# Substitutions in a minibinder against ribonuclease VapC

The target was ribonuclease VapC.

Target sequence: MTIYYLDTSAALKLLIEEDESEPLAQWLNQTVSHSPDSAGDIALCSSFLLSTELHCAARRRRELDEEAVATLLSGVELVDVSREHLLNAAGDSAGLRSADAIHLTVALDIRSDALLTYDREMRIAARRRGLGVVAPA

Starting binder: RPPSPKHKILIYFFSIVMLPSRFKKSGNEEIYEELSEELEELEEKYQEIVAAESSDDDVDEEELEEAFEELLKEARKLHKKVLRLLEEEEEQ

Predicted structure:
Amino acid sequence: MTIYYLDTSAALKLLIEEDESEPLAQWLNQTVSHSPDSAGDIALCSSFLLSTELHCAARRRRELDEEAVATLLSGVELVDVSREHLLNAAGDSAGLRSADAIHLTVALDIRSDALLTYDREMRIAARRRGLGVVAPA
Amino acid sequence: RPPSPKHKILIYFFSIVMLPSRFKKSGNEEIYEELSEELEELEEKYQEIVAAESSDDDVDEEELEEAFEELLKEARKLHKKVLRLLEEEEEQ
Repeated sequence: MTIYYLDTSAALKLLIEEDESEPLAQWLNQTVSHSPDSAGDIALCSSFLLSTELHCAARRRRELDEEAVATLLSGVELVDVSREHLLNAAGDSAGLRSADAIHLTVALDIRSDALLTYDREMRIAARRRGLGVVAPA
Repeated sequence: RPPSPKHKILIYFFSIVMLPSRFKKSGNEEIYEELSEELEELEEKYQEIVAAESSDDDVDEEELEEAFEELLKEARKLHKKVLRLLEEEEEQ
């Protein structure tokens, strides 16, 4: 099973109509569809922090649709954020914002194969930890 | 501004494509195949509208938007069907 971790930037790319939105959606569809019975089994994961971030953002930002947020989250496997995740993220030396540090910590803890992100600082931090990075364009 | 009907369809496709694999893991292959076929039909319709949008100089933009809106209704319906079936699988 291949685990992709969806961070906030990639989720927003899907929710807000931008240049990369269609290539990202097509890449996910193709990646899931190609080998249902082989080593191509995949999971798209994130943490429950993403749910809080997206629902709160949808209340503040007119370009975000609450129905679309709920729809996107329904296709993502959300893992709990533990005290250990928060403590480990607090020790993060990469200088990430708190939400990003938590996402990276969870992505590493669940042994994700790649981080799906369009954020430059997240890409750099993930690669320094040996985590693959995907940003379809 | 809010996402267009065309863009909302992509969000629904994303969610629907990830959900049917759960039926395969549970051994409910028949439902998995049915839902996958329904999604493929919607994806084909999407690509037909996109092809018309891209290659036809005479295209009526209102007609295209209406086509995307009708497809969005279909995508919502399939998404609700998938969620309902998953809920039934998780009940005892």

All structures and outcomes here were computed, and none was measured.

## Candidate 1: Val17Trp

Val17, in the binder's first helix, lay against target Asn29 and Val32. Replacing it with tryptophan improved predicted binding, and this candidate became the current lead. The indole touched target Val32 and Ser33. Elsewhere, binder Lys8 gained a salt bridge to target Asp65, while binder Leu10 and Ile11 lost some packing, so the benefit may have come from a resettling of the helix.

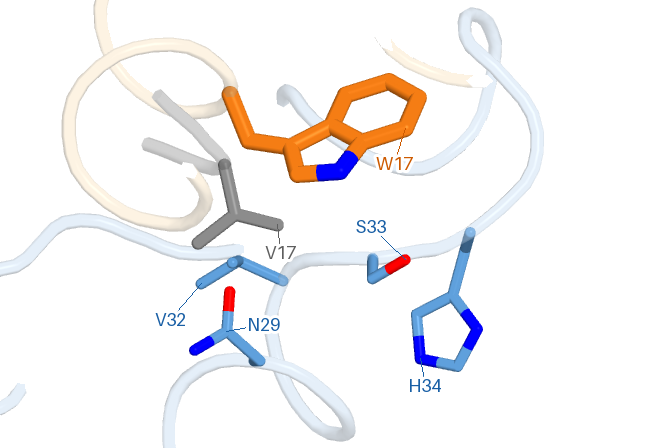
Val17Trp, with the old side chain in gray, the new one in orange and target Asn29, Val32, Ser33 and His34 in blue. These views use one predicted model apiece and draw its polar contacts as dashes; the text counts only contacts that most of the models share.

## Candidate 2: Phe13Tyr

Phe13, also in the first helix, only grazed target Asn29. Tyrosine was predicted to be deleterious and was not kept. It packed against Asn29, but the backbone hydrogen bond between binder Leu10 and that residue disappeared. The added hydroxyl may have disturbed an existing polar arrangement.

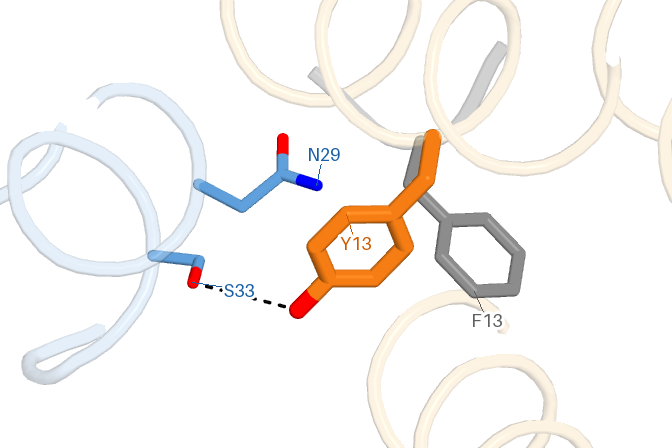
Phe13Tyr beside target Asn29 and Ser33.

## Candidate 3: Leu10Pro/Ile11Val/Arg76Ala

In the first helix, Leu10 contacted target Ala25 and Asn29, and Ile11 rested on target Thr71 and Leu72. Arg76, in the third helix, formed a salt bridge with target Glu67. The predicted loss was large, and the lead stood. No reliable binding arrangement emerged. Proline could have distorted the helix, valine shortened a hydrophobic contact and alanine removed a charge pair, but their effects were not separated.

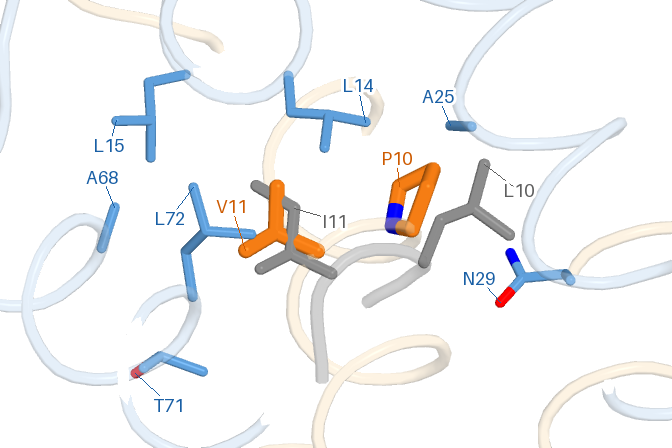
Leu10Pro and Ile11Val near target Ala25, Asn29, Thr71 and Leu72.

## Candidate 4: Pro2Leu/Pro3Arg/Tyr12Arg

Pro2 and Pro3, in the binder's N-terminal loop, touched target Glu63 and Asp65, respectively. Tyr12, in the first helix, hydrogen-bonded to target Glu67 and lay against Thr71. The modelled interface deteriorated sharply, and the set was discarded. Arg3 bonded to the target backbone at Leu15 and Glu63, and Arg12 paired with Glu67, but Leu2 made little contact and binder Lys8 lost its salt bridge. The new polar contacts apparently could not offset the rearrangement.

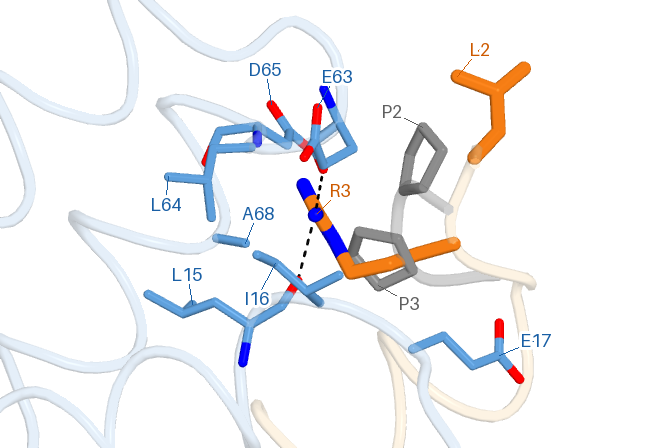
Pro2Leu and Pro3Arg near target Leu15, Glu17, Glu63 and Asp65.

## Candidate 5: His7Met/Ser15Ala

His7 and Ser15, in the first helix, hydrogen-bonded to the target backbone at Leu14 and Thr71, respectively. His7 also touched target Glu17 and Ser21. Predicted binding was essentially unchanged, so the lead stayed. Both bonds were lost, but Met7 extended its packing to target Glu22 and Ala25, and binder Lys6 gained a salt bridge to Glu22. These changes may have roughly cancelled.

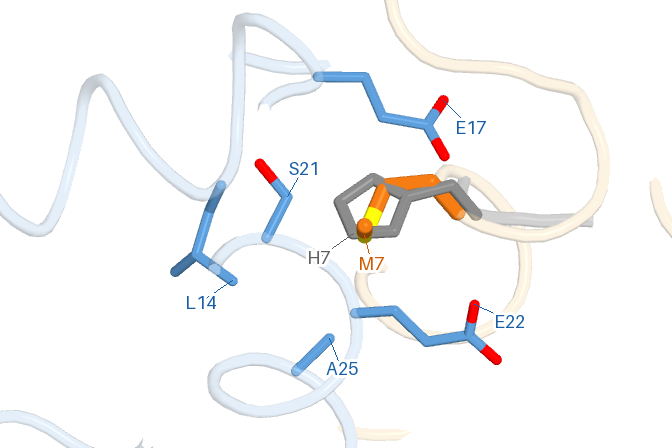
His7Met among target Leu14, Glu17, Ser21, Glu22 and Ala25.

## Candidate 6: Pro3Leu/His7Met

In the current lead, Pro3 still touched target Asp65, and His7 still bonded to target Leu14. This pair of substitutions was computed to be favorable and was carried forward. Leu3 settled against target Leu15, Ile16 and Glu17, while Met7 packed as in candidate 5. The comparison suggested that leucine suited this largely hydrophobic patch, although neither substitution was tested alone.

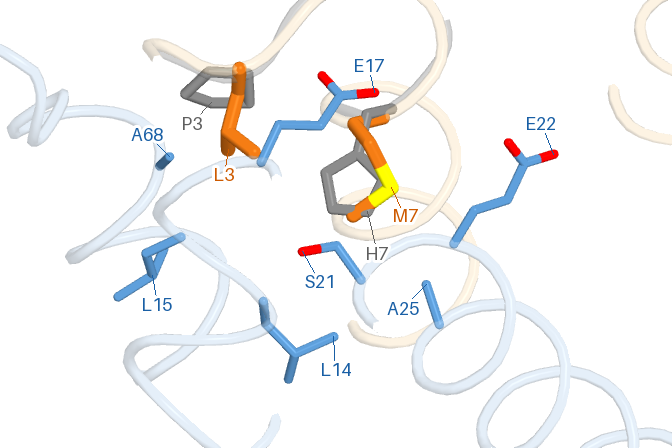
Pro3Leu and His7Met near target Leu15, Glu17, Ser21, Glu22 and Ala25.

## Candidate 7: Arg1Ser

The binder's terminal Arg1 lay against target Glu17, and their backbones shared a hydrogen bond. Serine was predicted to be neutral and was not adopted. It merely brushed target Glu63, which suggested that the terminal contacts contributed little.

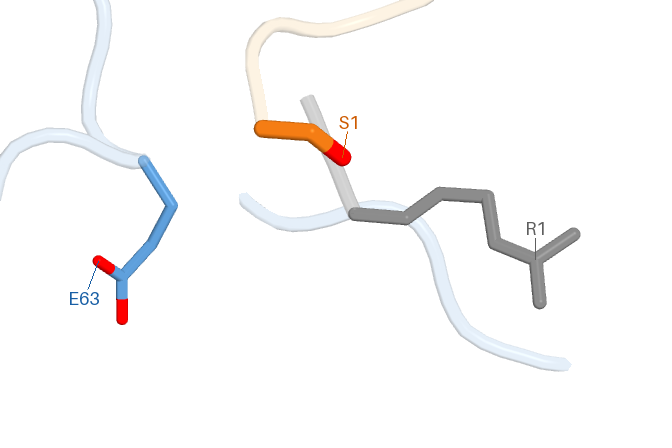
Arg1Ser near target Glu63, with the old binder superimposed on the new pose.

## Candidate 8: Tyr12Phe/Phe14Gln/Tyr32Lys

Tyr12 bonded to target Glu67, while Phe14, on the same helix, nestled among target Leu28, Val32, Leu44, Leu72 and Gly75. Tyr32, in the second helix, scarcely reached target Ala39. Predicted binding was greatly reduced, and the lead was retained. Gln14 made backbone hydrogen bonds with target Asn29 and Ser33 but packed only against Leu28. Phe12 lost the bond to Glu67, and Lys32 had no lasting contact. Removing the ring from the hydrophobic pocket was the likeliest cause, though it was not isolated.

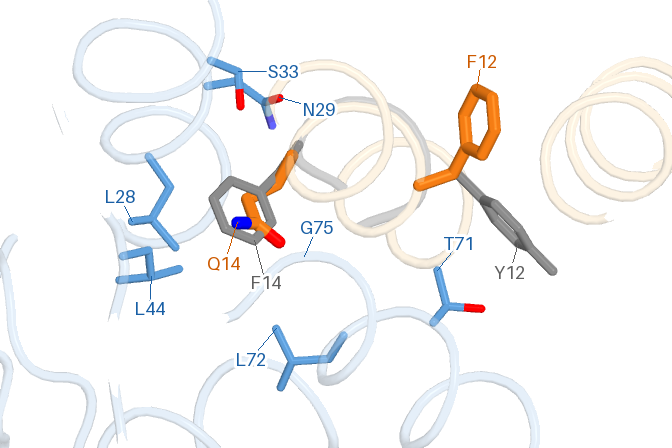
Tyr12Phe and Phe14Gln with target Leu28, Asn29, Leu44, Thr71 and Leu72.

## Candidate 9: Phe13Asp/His79Tyr

Phe13 lightly touched target Asn29, and His79, in the third helix, rested on target Thr71 and hydrogen-bonded to Ser74. The result was a predicted loss, and neither substitution was kept. Tyr79 preserved the histidine's contacts, Asp13 packed against Asn29, and further contacts appeared elsewhere, none of which explained the decline. Together with candidate 2, it hinted that added polarity was unwelcome at position 13.

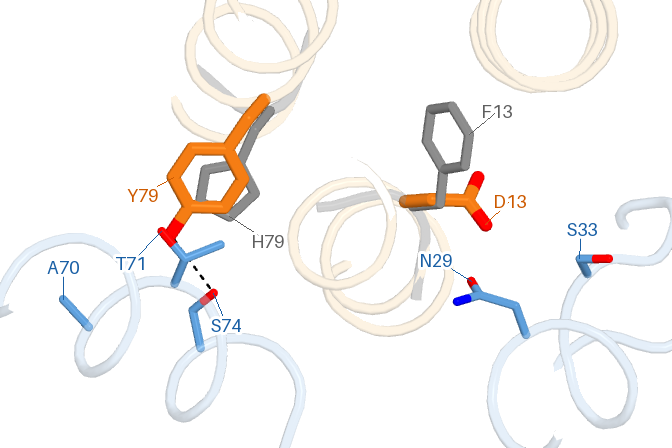
Phe13Asp and His79Tyr near target Asn29, Ser33, Thr71 and Ser74.

## Candidate 10: Arg1Ser/Ser15Ala/Trp17Thr

Arg1 and Ser15 bonded to the target backbone at Glu17 and Thr71, and Trp17 covered target Val32 and Ser33. The modelled interface improved, and all three substitutions entered the lead. Ser1 kept the backbone bond this time, Ala15 rested on Thr71, and Thr17 touched Val32. Binder Phe14 additionally reached target Val76, so the smaller side chains may together have let the helix seat more closely. Credit could not be assigned to any one of them.

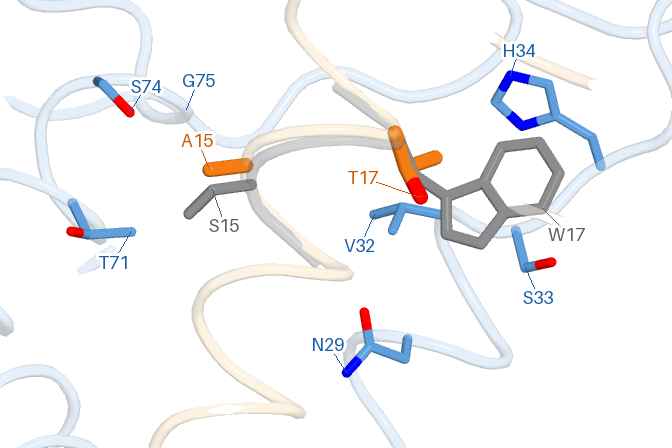
Ser15Ala and Trp17Thr near target Val32, Ser33, Thr71 and Gly75.

## Candidate 11: Lys8Tyr/Phe14Asn/Leu19Ala

Along the first helix, Lys8 paired with target Asp65, Phe14 filled the hydrophobic pocket, and Leu19 touched target Ser74. The combination was computed to be unfavorable and was dropped. Tyr8 traded the salt bridge for hydrogen bonds and packing around target Asp65 and Ala68. Asn14 retained only the backbone bond to target Asn29, and Ala19 lost contact. As in candidate 8, a polar residue at position 14 probably left the pocket poorly filled, though the other substitutions could have contributed.

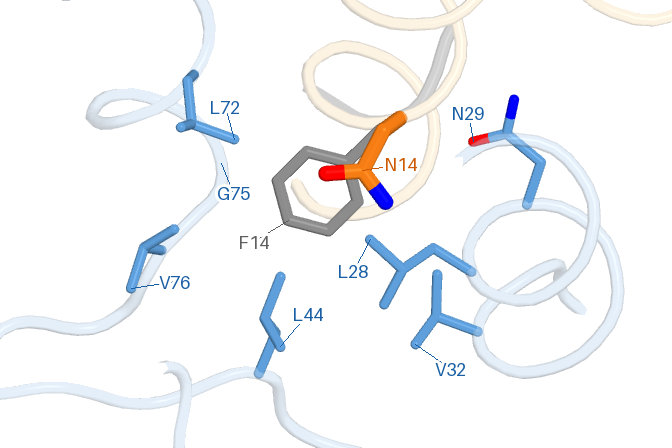
Phe14Asn amid target Leu28, Val32, Leu44, Leu72 and Val76.

## Candidate 12: Tyr12Phe

Tyr12 hydrogen-bonded to target Glu67 and leaned on Thr71. Removing its hydroxyl left predicted binding about the same, and tyrosine stayed. Phe12 packed against both target residues, implying that the ring sufficed and that this substitution was unlikely to account for the loss in candidate 8.

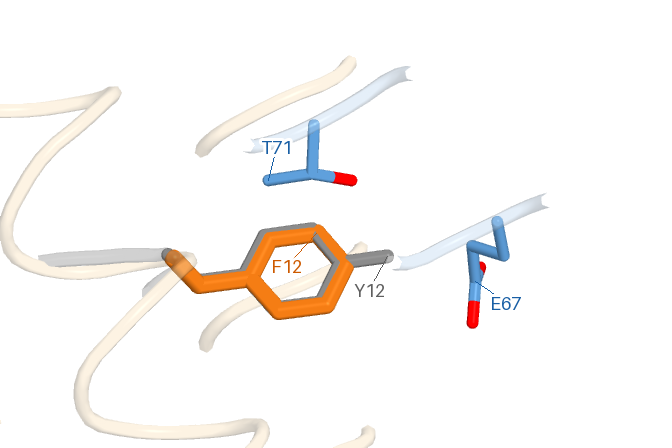
Tyr12Phe beside target Glu67 and Thr71.

## Candidate 13: Pro20Ile

Pro20 sat in the first helix without any persistent target contact. Isoleucine brought a predicted gain and joined the lead. It made no stable contact either, so any explanation was indirect. Proline lacks the amide hydrogen needed for helical bonding, and replacing it may have steadied the binding helix.

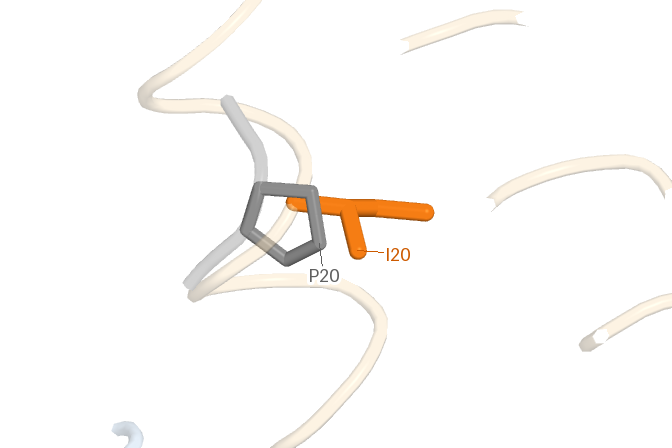
Pro20Ile, with no target residue near enough to be drawn.

## Candidate 14: Glu89Met

Glu89, late in the third helix, did not engage the target. Methionine was predicted to be neutral, and the lead stood. The new side chain also stayed clear of the interface, which probably explained the tolerance.

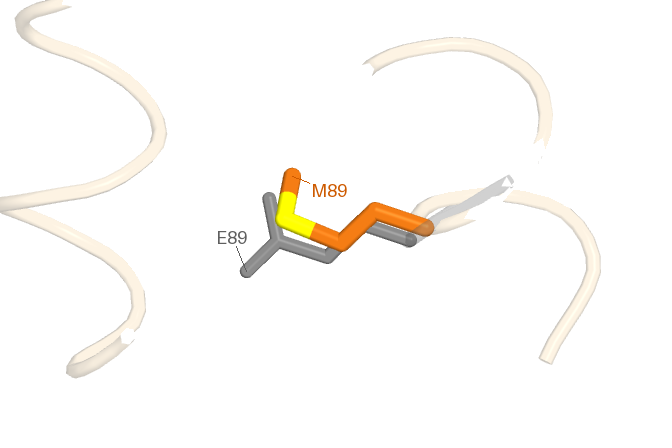
Glu89Met, with no target residue in drawing range.

## Candidate 15: Tyr12Phe/Glu29Thr/Glu33Asn

Tyr12 now hydrogen-bonded to target Glu67 and Thr71, whereas Glu29 and Glu33, in the binder's second helix, had no regular target partners. The modelled interface neither improved nor deteriorated appreciably, and the set was not adopted. Phe12 again packed against Glu67 and Thr71, apparently making the hydroxyl dispensable, and the other two positions remained unengaged.

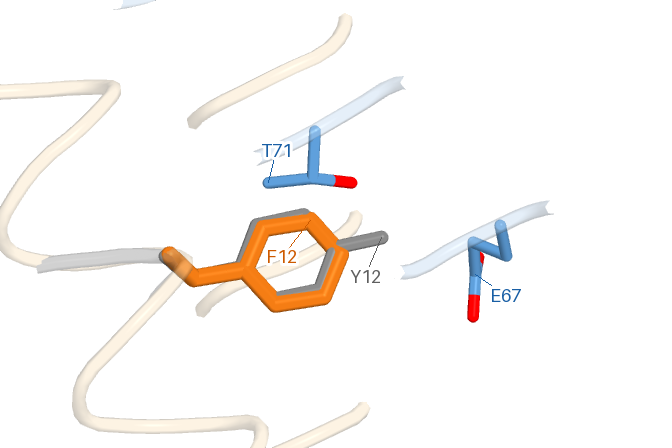
Tyr12Phe with target Glu67 and Thr71.

## Candidate 16: Arg22Lys

Arg22, late in the first helix, made marginal contact with target Ser74. With lysine, predicted binding was practically unchanged, and arginine remained. Lys22 had no consistent target contact, suggesting that the original one mattered little.

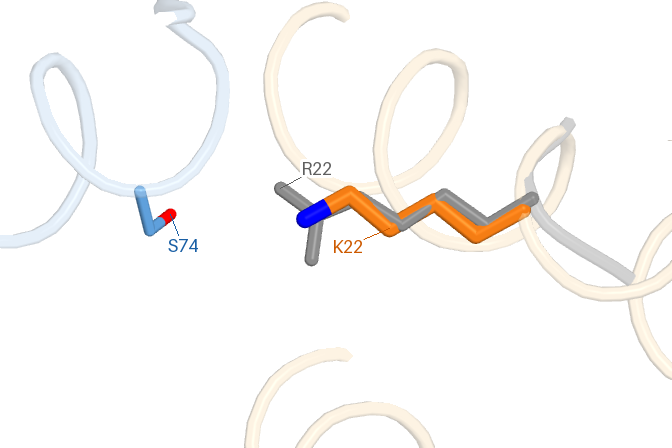
Arg22Lys near target Ser74.

## The final design and what the target favors

Candidate 13 was the best design, with a confidently modelled interface and a large predicted gain over the start. It carried Arg1Ser/Pro3Leu/His7Met/Ser15Ala/Val17Thr/Pro20Ile.

Final binder: SPLSPKMKILIYFFAITMLISRFKKSGNEEIYEELSEELEELEEKYQEIVAAESSDDDVDEEELEEAFEELLKEARKLHKKVLRLLEEEEEQ

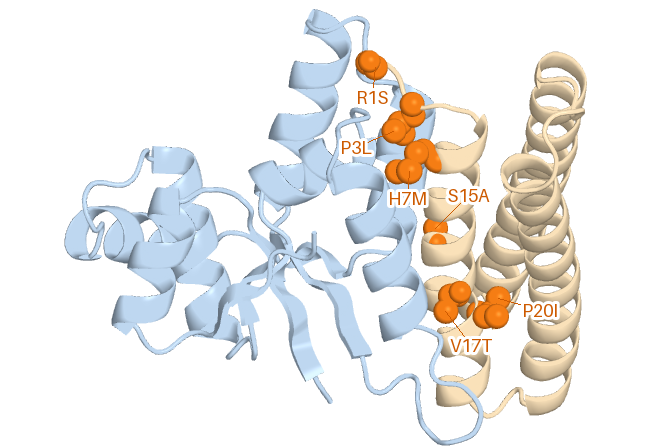
The final complex, with the target in pale blue, the binder in pale orange and side chains that differ from the start as orange spheres.

The predictions favored a largely hydrophobic face on the binder's first helix. Phe14 occupied the pocket formed by target Leu28, Val32, Leu44, Leu72 and Val76, flanked by binder Leu10, Ile11 and Met18. Binder Leu3 covered target Leu15 and Ile16, and Met7 lay alongside. Small residues at positions 15 and 17 did well in combination, although tryptophan had also outperformed valine at 17. Position 12 accepted tyrosine or phenylalanine, and position 20 preferred isoleucine to proline.

Around this core, the favored design placed binder Lys6, Lys8 and Arg76 opposite target Glu22, Asp65 and Glu67. The predictions argued against added polarity at position 13 and, on the evidence of combined substitutions only, against polar residues at 14, proline at 10 with trimmed side chains at 11 and 76, and arginines at 3 and 12 with leucine at 2.